The starting design was a 92-residue minibinder modelled against a nonstructural protein from an unclassified member of the Microviridae, or possibly one domain of that protein. It laid one strand along the edge of the target's sheet, with helices gripping on either side.

Target sequence: MKTNVYSIIDSAYHRVQGIVVAPNSSLAIRDVAPMLQRVAPHFEEDMYIECIGYYDDDLSFHVTSPEVFPWTADNPEVPMKALTGKDTVI

Starting binder sequence: GFYFPEDLKESVDKDAKETGSLPFVIFLEKKEDGYEAKLVFSDQMLKQSKEKIKSILEQLYELVKKKLGKYPSVKIFLKSLRKAIDEYFKKQ

Predicted structure:
Amino acid sequence: MKTNVYSIIDSAYHRVQGIVVAPNSSLAIRDVAPMLQRVAPHFEEDMYIECIGYYDDDLSFHVTSPEVFPWTADNPEVPMKALTGKDTVI
Amino acid sequence: GFYFPEDLKESVDKDAKETGSLPFVIFLEKKEDGYEAKLVFSDQMLKQSKEKIKSILEQLYELVKKKLGKYPSVKIFLKSLRKAIDEYFKKQ
Repeated sequence: MKTNVYSIIDSAYHRVQGIVVAPNSSLAIRDVAPMLQRVAPHFEEDMYIECIGYYDDDLSFHVTSPEVFPWTADNPEVPMKALTGKDTVI
Repeated sequence: GFYFPEDLKESVDKDAKETGSLPFVIFLEKKEDGYEAKLVFSDQMLKQSKEKIKSILEQLYELVKKKLGKYPSVKIFLKSLRKAIDEYFKKQ
């Protein structure tokens, strides 16, 4: 079982706002978006969510190249780079 | 387009049930005199041995330090996380 590590980054300061450990970006967003909507109602504009690693059933963590994911999209599992064909704007 | 709001603990527990994974959230919460890292574990995560939970949290700490350590603000996050880890294990 692969479980991903997502970071929530404030774009203005490149500040780590939180970490979400979840199987995919859809579940990670489902977990935190309601809270973010309440405390930072412009979070879609001000923050981004990116995958920075994962762990599997042996509980060993593996580093990955960061990939940014959209907060709202038809398929949120597709990273922004693949949607635009370019490097993700941060 | 937003995910409908649910309680954070309930959402994390639902993820664990649906997938058999060990999900959790660490969120940096602003307080009057600084920041506090809030650890929200699934019940499935809480059923793991203390050794396994500690290994996961220590590896996550190192992952954050390695991948995000160049951001000046990450020091606040890591300090808050270390404090939360220590308090969880009663400074084990």

Binder residues Phe24, Ile26 and Leu28 made backbone hydrogen bonds to target Val21, Ile19 and Gln17. The binder's first helix faced the target helix bearing Arg30 and Asp31, while its third covered a hydrophobic surface that included target Val5, Ile19, Ile52 and Phe61. All structures and binding effects were computed, not measured. Each variant was built from the parent sequence, meaning the best design at that point, and mutations were kept only where stated.

The first mutation, E18D, shortened a binder glutamate that formed a salt bridge with target Arg30. With E18D applied, predicted binding was reduced. Asp18 held no steady contact, and binder Lys14 also left Arg30. The charge was unchanged, so the likely problem was reach.

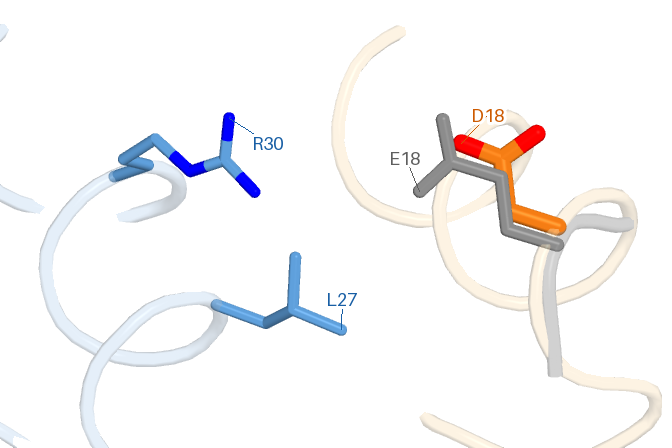
E18D, with the old side chain in gray, the new one in orange, and target Leu27 and Arg30 in blue. The close-ups each come from a single predicted structure, whose polar contacts are dashed; a bond that most other predictions lack is treated as absent in the text.

F24K replaced a strand residue that both paired with and rested against target Val21. Adding it was expected to make binding much weaker. Lys24 formed a salt bridge with target Asp31 but lay near the positive Arg30, and the binder shifted and lost its Val21 pairing. The ion pair probably could not repay that loss.

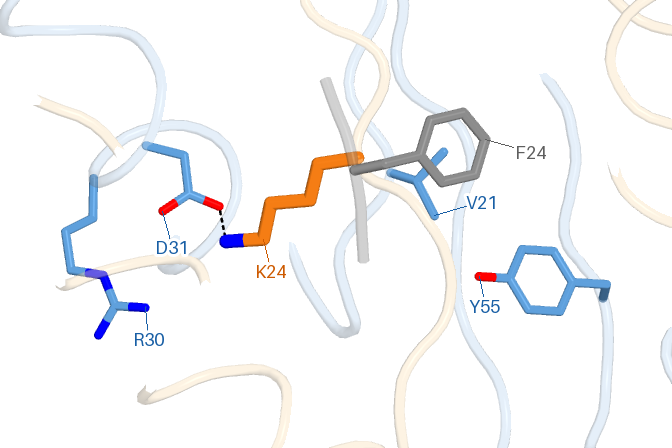
F24K with target Val21, Arg30, Asp31 and Tyr55.

Q59K altered a third-helix glutamine that hydrogen-bonded to the backbones of target Leu59 and Phe61 and lay against the latter. In the model it seemed to enhance affinity, and it entered the parent sequence. Lys59 kept the Leu59 bond and the Phe61 packing but gave up the second hydrogen bond, while binder Leu28 settled against target Gln17. These contacts did not clearly explain the gain.

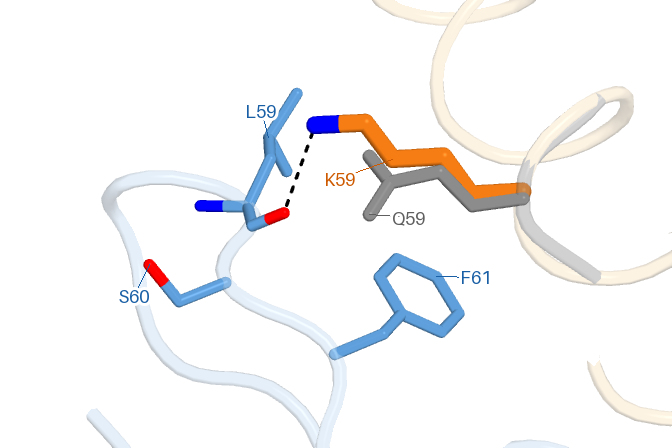
Q59K beside target Leu59, Ser60 and Phe61.

Y35W enlarged a second-strand residue that only grazed target Arg15. Set against the parent sequence, the variant was inferior in predicted binding. Trp35 did lie against Arg15, a common arrangement for an aromatic ring and a cation, so the contacts left the decline unexplained.

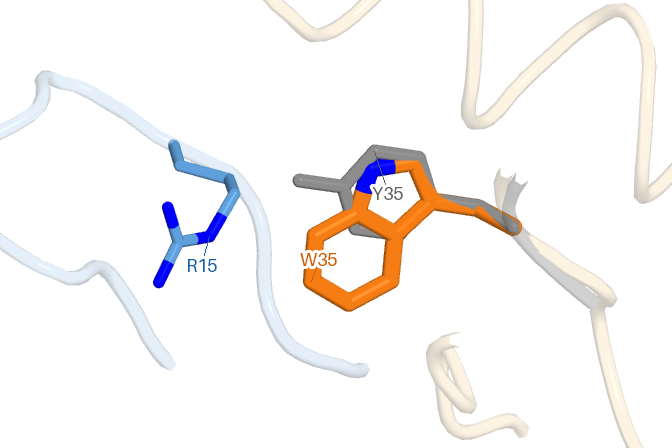
Y35W beside target Arg15.

In F2L+L8G+K14E, binder Phe2 had brushed target Arg38, Leu8 had touched target Val32, and Lys14 had lain along target Arg30. With these mutations applied, modelled binding was greatly reduced. None of the replacements kept a steady contact, and the salt bridge from binder Asp7 to Arg38 disappeared. Glycine may have loosened the helix, though its effect was not isolated.

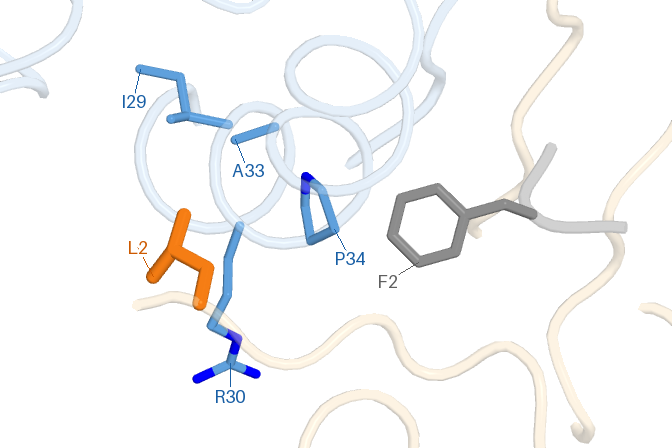
F2L near target Ile29, Arg30, Ala33 and Pro34, with the old binder superimposed on the new pose.

L8N+E18S+Y71F changed the binder's leucine on target Val32, its glutamate bridging to Arg30, and a loop tyrosine that touched target Ile9 and His14 and hydrogen-bonded to Tyr48. Adding the set was predicted to make binding far weaker. All three positions disengaged. Phenylalanine lacks the hydroxyl that presumably bonded to Tyr48, but any of the mutations could have contributed.

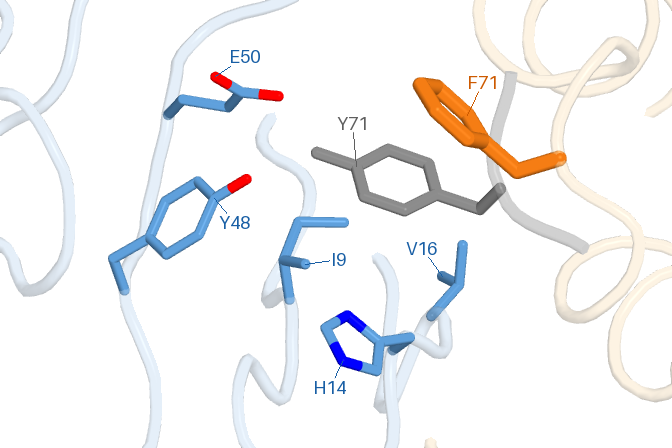
Y71F among target Ile9, His14, Val16, Tyr48 and Glu50.

E18A+S21Q+L68Y replaced the same glutamate, a serine against target Pro23, and a leucine against target Val16 and Ile52. The combination seemed to leave computed affinity roughly intact and was not kept. Ala18 lost the salt bridge, but Gln21 additionally reached target Met1, and Tyr68 hydrogen-bonded to target Ser7 and Glu50 while extending to Ile9. Gains and losses may have cancelled.

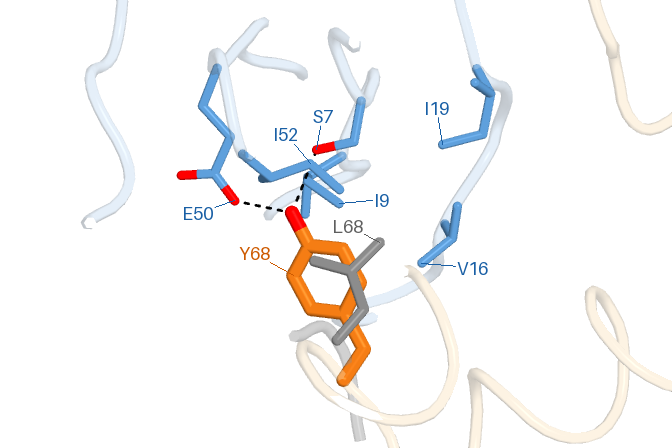
L68Y among target Ser7, Ile9, Val16, Glu50 and Ile52.

L28K changed the strand leucine that paired with and touched target Gln17. Compared with the parent sequence, its predicted binding was far inferior. Lys28 retained the backbone pairing but lost another hydrogen bond to Gln17 and brought positive charge near target Arg15. Repulsion may have compounded the loss of leucine's shape.

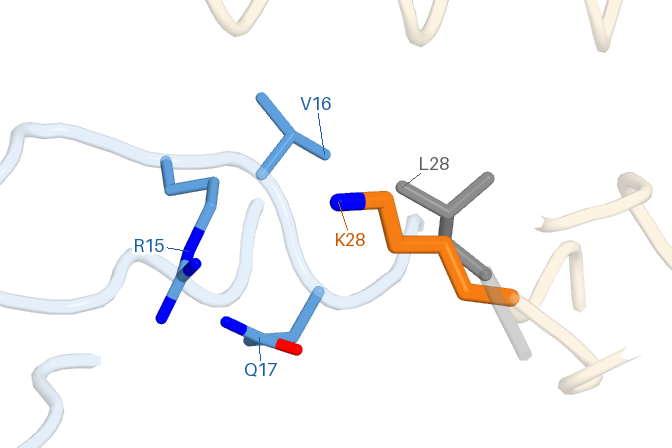
L28K with target Arg15, Val16 and Gln17.

L60W enlarged a third-helix leucine seated on target Val5 and Ile19. With L60W applied, binding was predicted to fall sharply. Trp60 kept both contacts and reached target Val21, but binder Phe77 came away from target Val16 and Gly18. The bulky indole probably disturbed the surrounding packing.

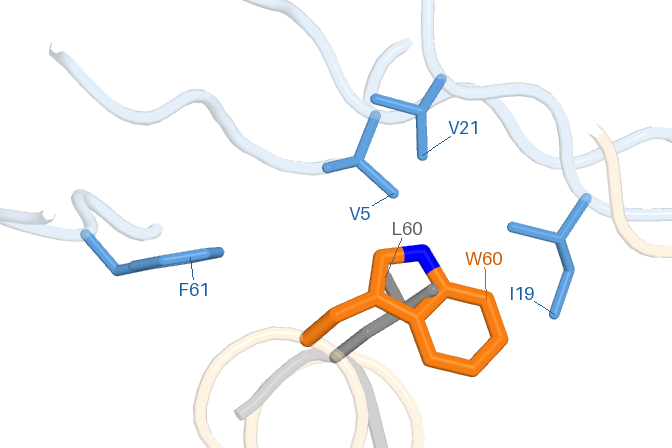
L60W among target Val5, Ile19, Val21 and Phe61.

K14M neutralized the binder lysine that lay along target Arg30 despite their like charges. Adding it was expected to make binding much weaker. Met14 only skimmed Arg30. The lysine's charge may have helped to position it among the acidic residues of its own helix, so an apparent repulsion need not be a defect.

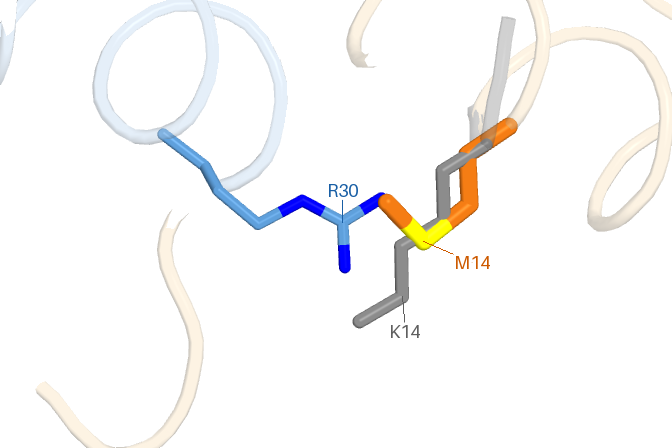
K14M beside target Arg30.

L8R put a charged side chain where the binder's leucine had met target Val32. It appeared to leave predicted affinity about the same and was not retained. Arg8 made only glancing contact with target Asp31 and Val32. The binder shifted, losing its pairing with target Val21 while its Phe2 found target Val16 and Gly18 and its Phe4 found target Ile8, which may have compensated.

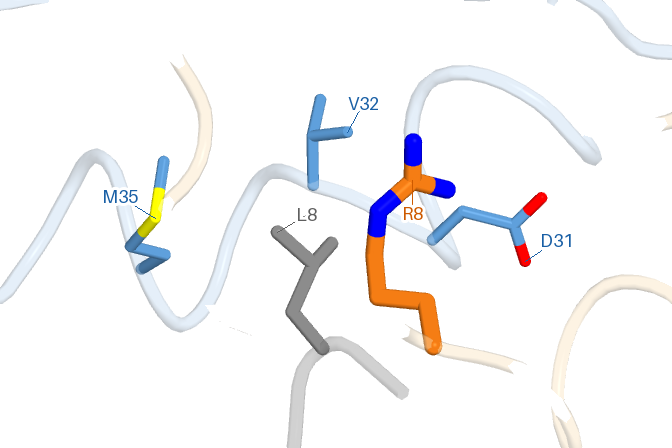
L8R near target Asp31, Val32 and Met35.

L28I exchanged the binder leucine on target Gln17 for its isomer. Against the parent sequence, its modelled binding was far inferior. Ile28 preserved the same interactions with Gln17, so the contacts offered no explanation. Branching nearer the backbone may have fitted poorly.

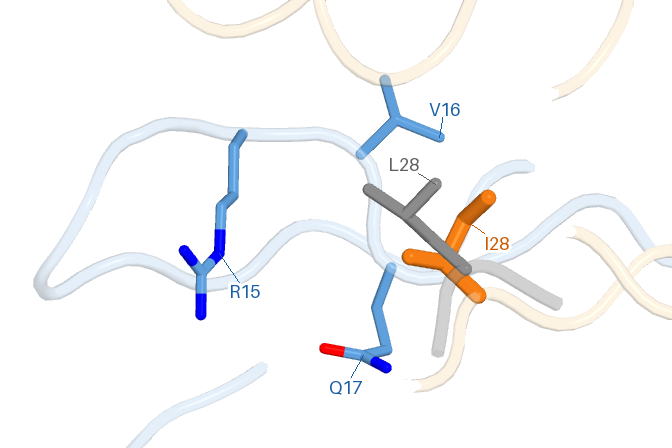
L28I with target Arg15, Val16 and Gln17.

K14S+P23A+S73M replaced the lysine on target Arg30, a proline lightly touching target Val21 and Ala22, and a serine that bonded to the backbone of target His14 and touched Arg15. With all three applied, predicted binding was greatly reduced. Ser14 disengaged, Ala23 only brushed Val21, and Met73 stayed on Arg15 without the hydrogen bond. Given K14M, losing the lysine was one plausible cause.

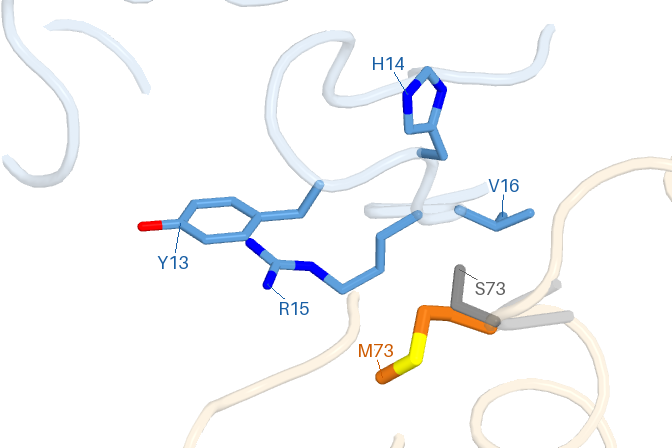
S73M beside target Tyr13, His14, Arg15 and Val16.

V25T altered a strand valine lying against target Val20 and Val32. Adding it was predicted to make binding far weaker. Thr25 made only faint contact with those residues and target Ile19, and binder Leu28 lost a hydrogen bond to target Gln17. Threonine resembles valine in shape, but its hydroxyl was probably unsuited to these nonpolar neighbors.

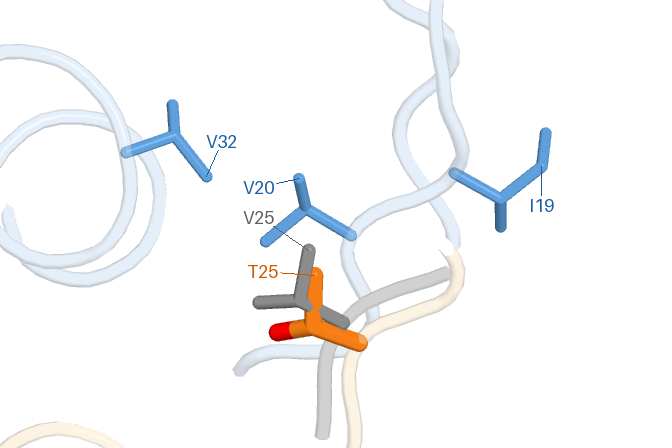
V25T among target Ile19, Val20 and Val32.

K14R+D15T+K59R changed the binder lysines on target Arg30 and Phe61, along with an aspartate that touched target Leu27 and bridged to Arg30 but sat near the negative Asp31. The set seemed to enhance computed affinity and became the parent sequence. Both arginines kept the lysines' contacts, while Thr15 hydrogen-bonded to Arg30 and Asp31 and rested on target Pro23 and Leu27. Relief of acidic repulsion may have helped, although no mutation was tested alone.

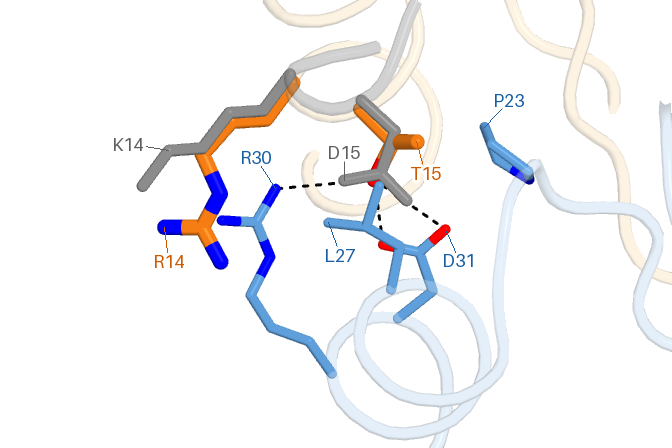
D15T+K14R with target Pro23, Leu27, Arg30 and Asp31.

V12D+L28N+V74F replaced a valine on target Asp31, the leucine paired with target Gln17, and a valine grazing target Val16. Set against the new parent sequence, the variant was far inferior in predicted binding. Asp12 and Phe74 found no steady partners, and Asn28 lost the backbone pairing. Repulsion from Asp31 and fraying of the strand were both plausible contributors.

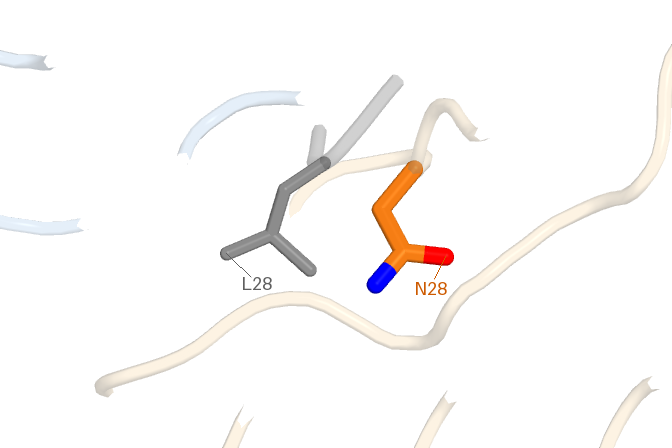
L28N, with the old binder superimposed on the new pose.

T15K+G20Y+L28S changed the threonine bonded to target Arg30 and Asp31, a loop glycine just reaching target Met1, and the leucine on target Gln17. With these applied, predicted binding was greatly reduced. The binder could not be placed reliably, so no new contacts could be assigned. The result was consistent with the earlier Leu28 replacements but did not isolate a cause.

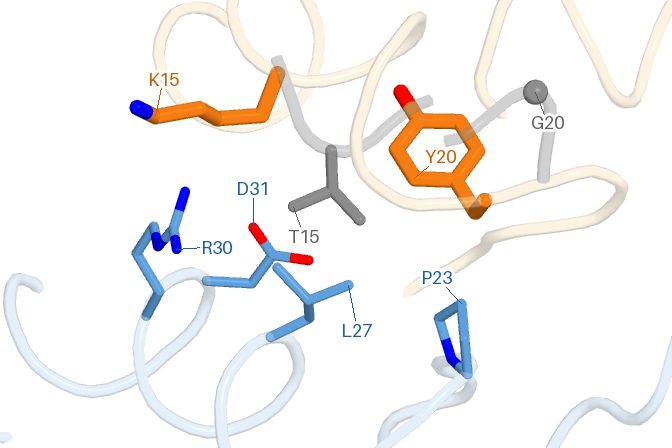
T15K+G20Y with target Pro23, Leu27, Arg30 and Asp31.

The best design overall carried K14R+D15T+Q59R relative to the start, position 59 having passed through lysine. Its predicted binding was far better than that of the starting design.

Final binder sequence: GFYFPEDLKESVDRTAKETGSLPFVIFLEKKEDGYEAKLVFSDQMLKQSKEKIKSILERLYELVKKKLGKYPSVKIFLKSLRKAIDEYFKKQ

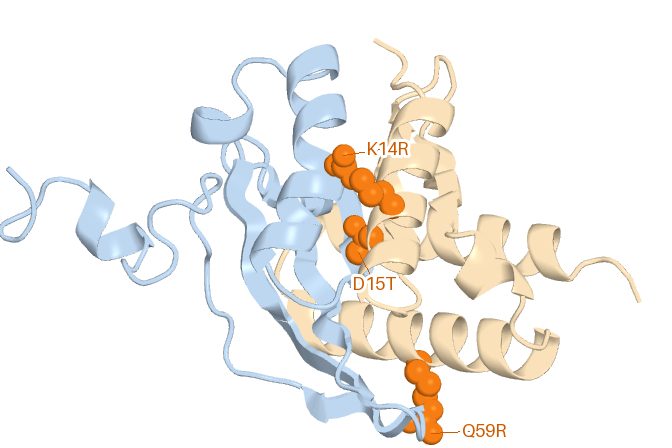
The final complex, with the target in pale blue, the binder in pale orange, and side chains that differ from the start as orange spheres.

The predictions favored a binder whose strand paired with target Gln17, Ile19 and Val21, carrying phenylalanine at 24, valine at 25 and leucine at 28. Even close substitutes were costly at the latter two positions. Binder Leu60, Leu63, Leu68 and Phe77 covered the adjoining hydrophobic surface, with Tyr71 and Ser73 supplying hydrogen bonds at its rim. Position 59 suited a long, basic side chain able to lie on target Phe61 and bond to the backbone of target Leu59.

Opposite target Arg30 and Asp31, the favored binder helix had lysine or arginine at 14, a glutamate at 18 long enough to form its salt bridge and, in the best combination, a neutral threonine at 15. The predictions disfavored polar or charged replacements along the pairing strand, tryptophan's bulk at 60, and removal of the positive charge at 14.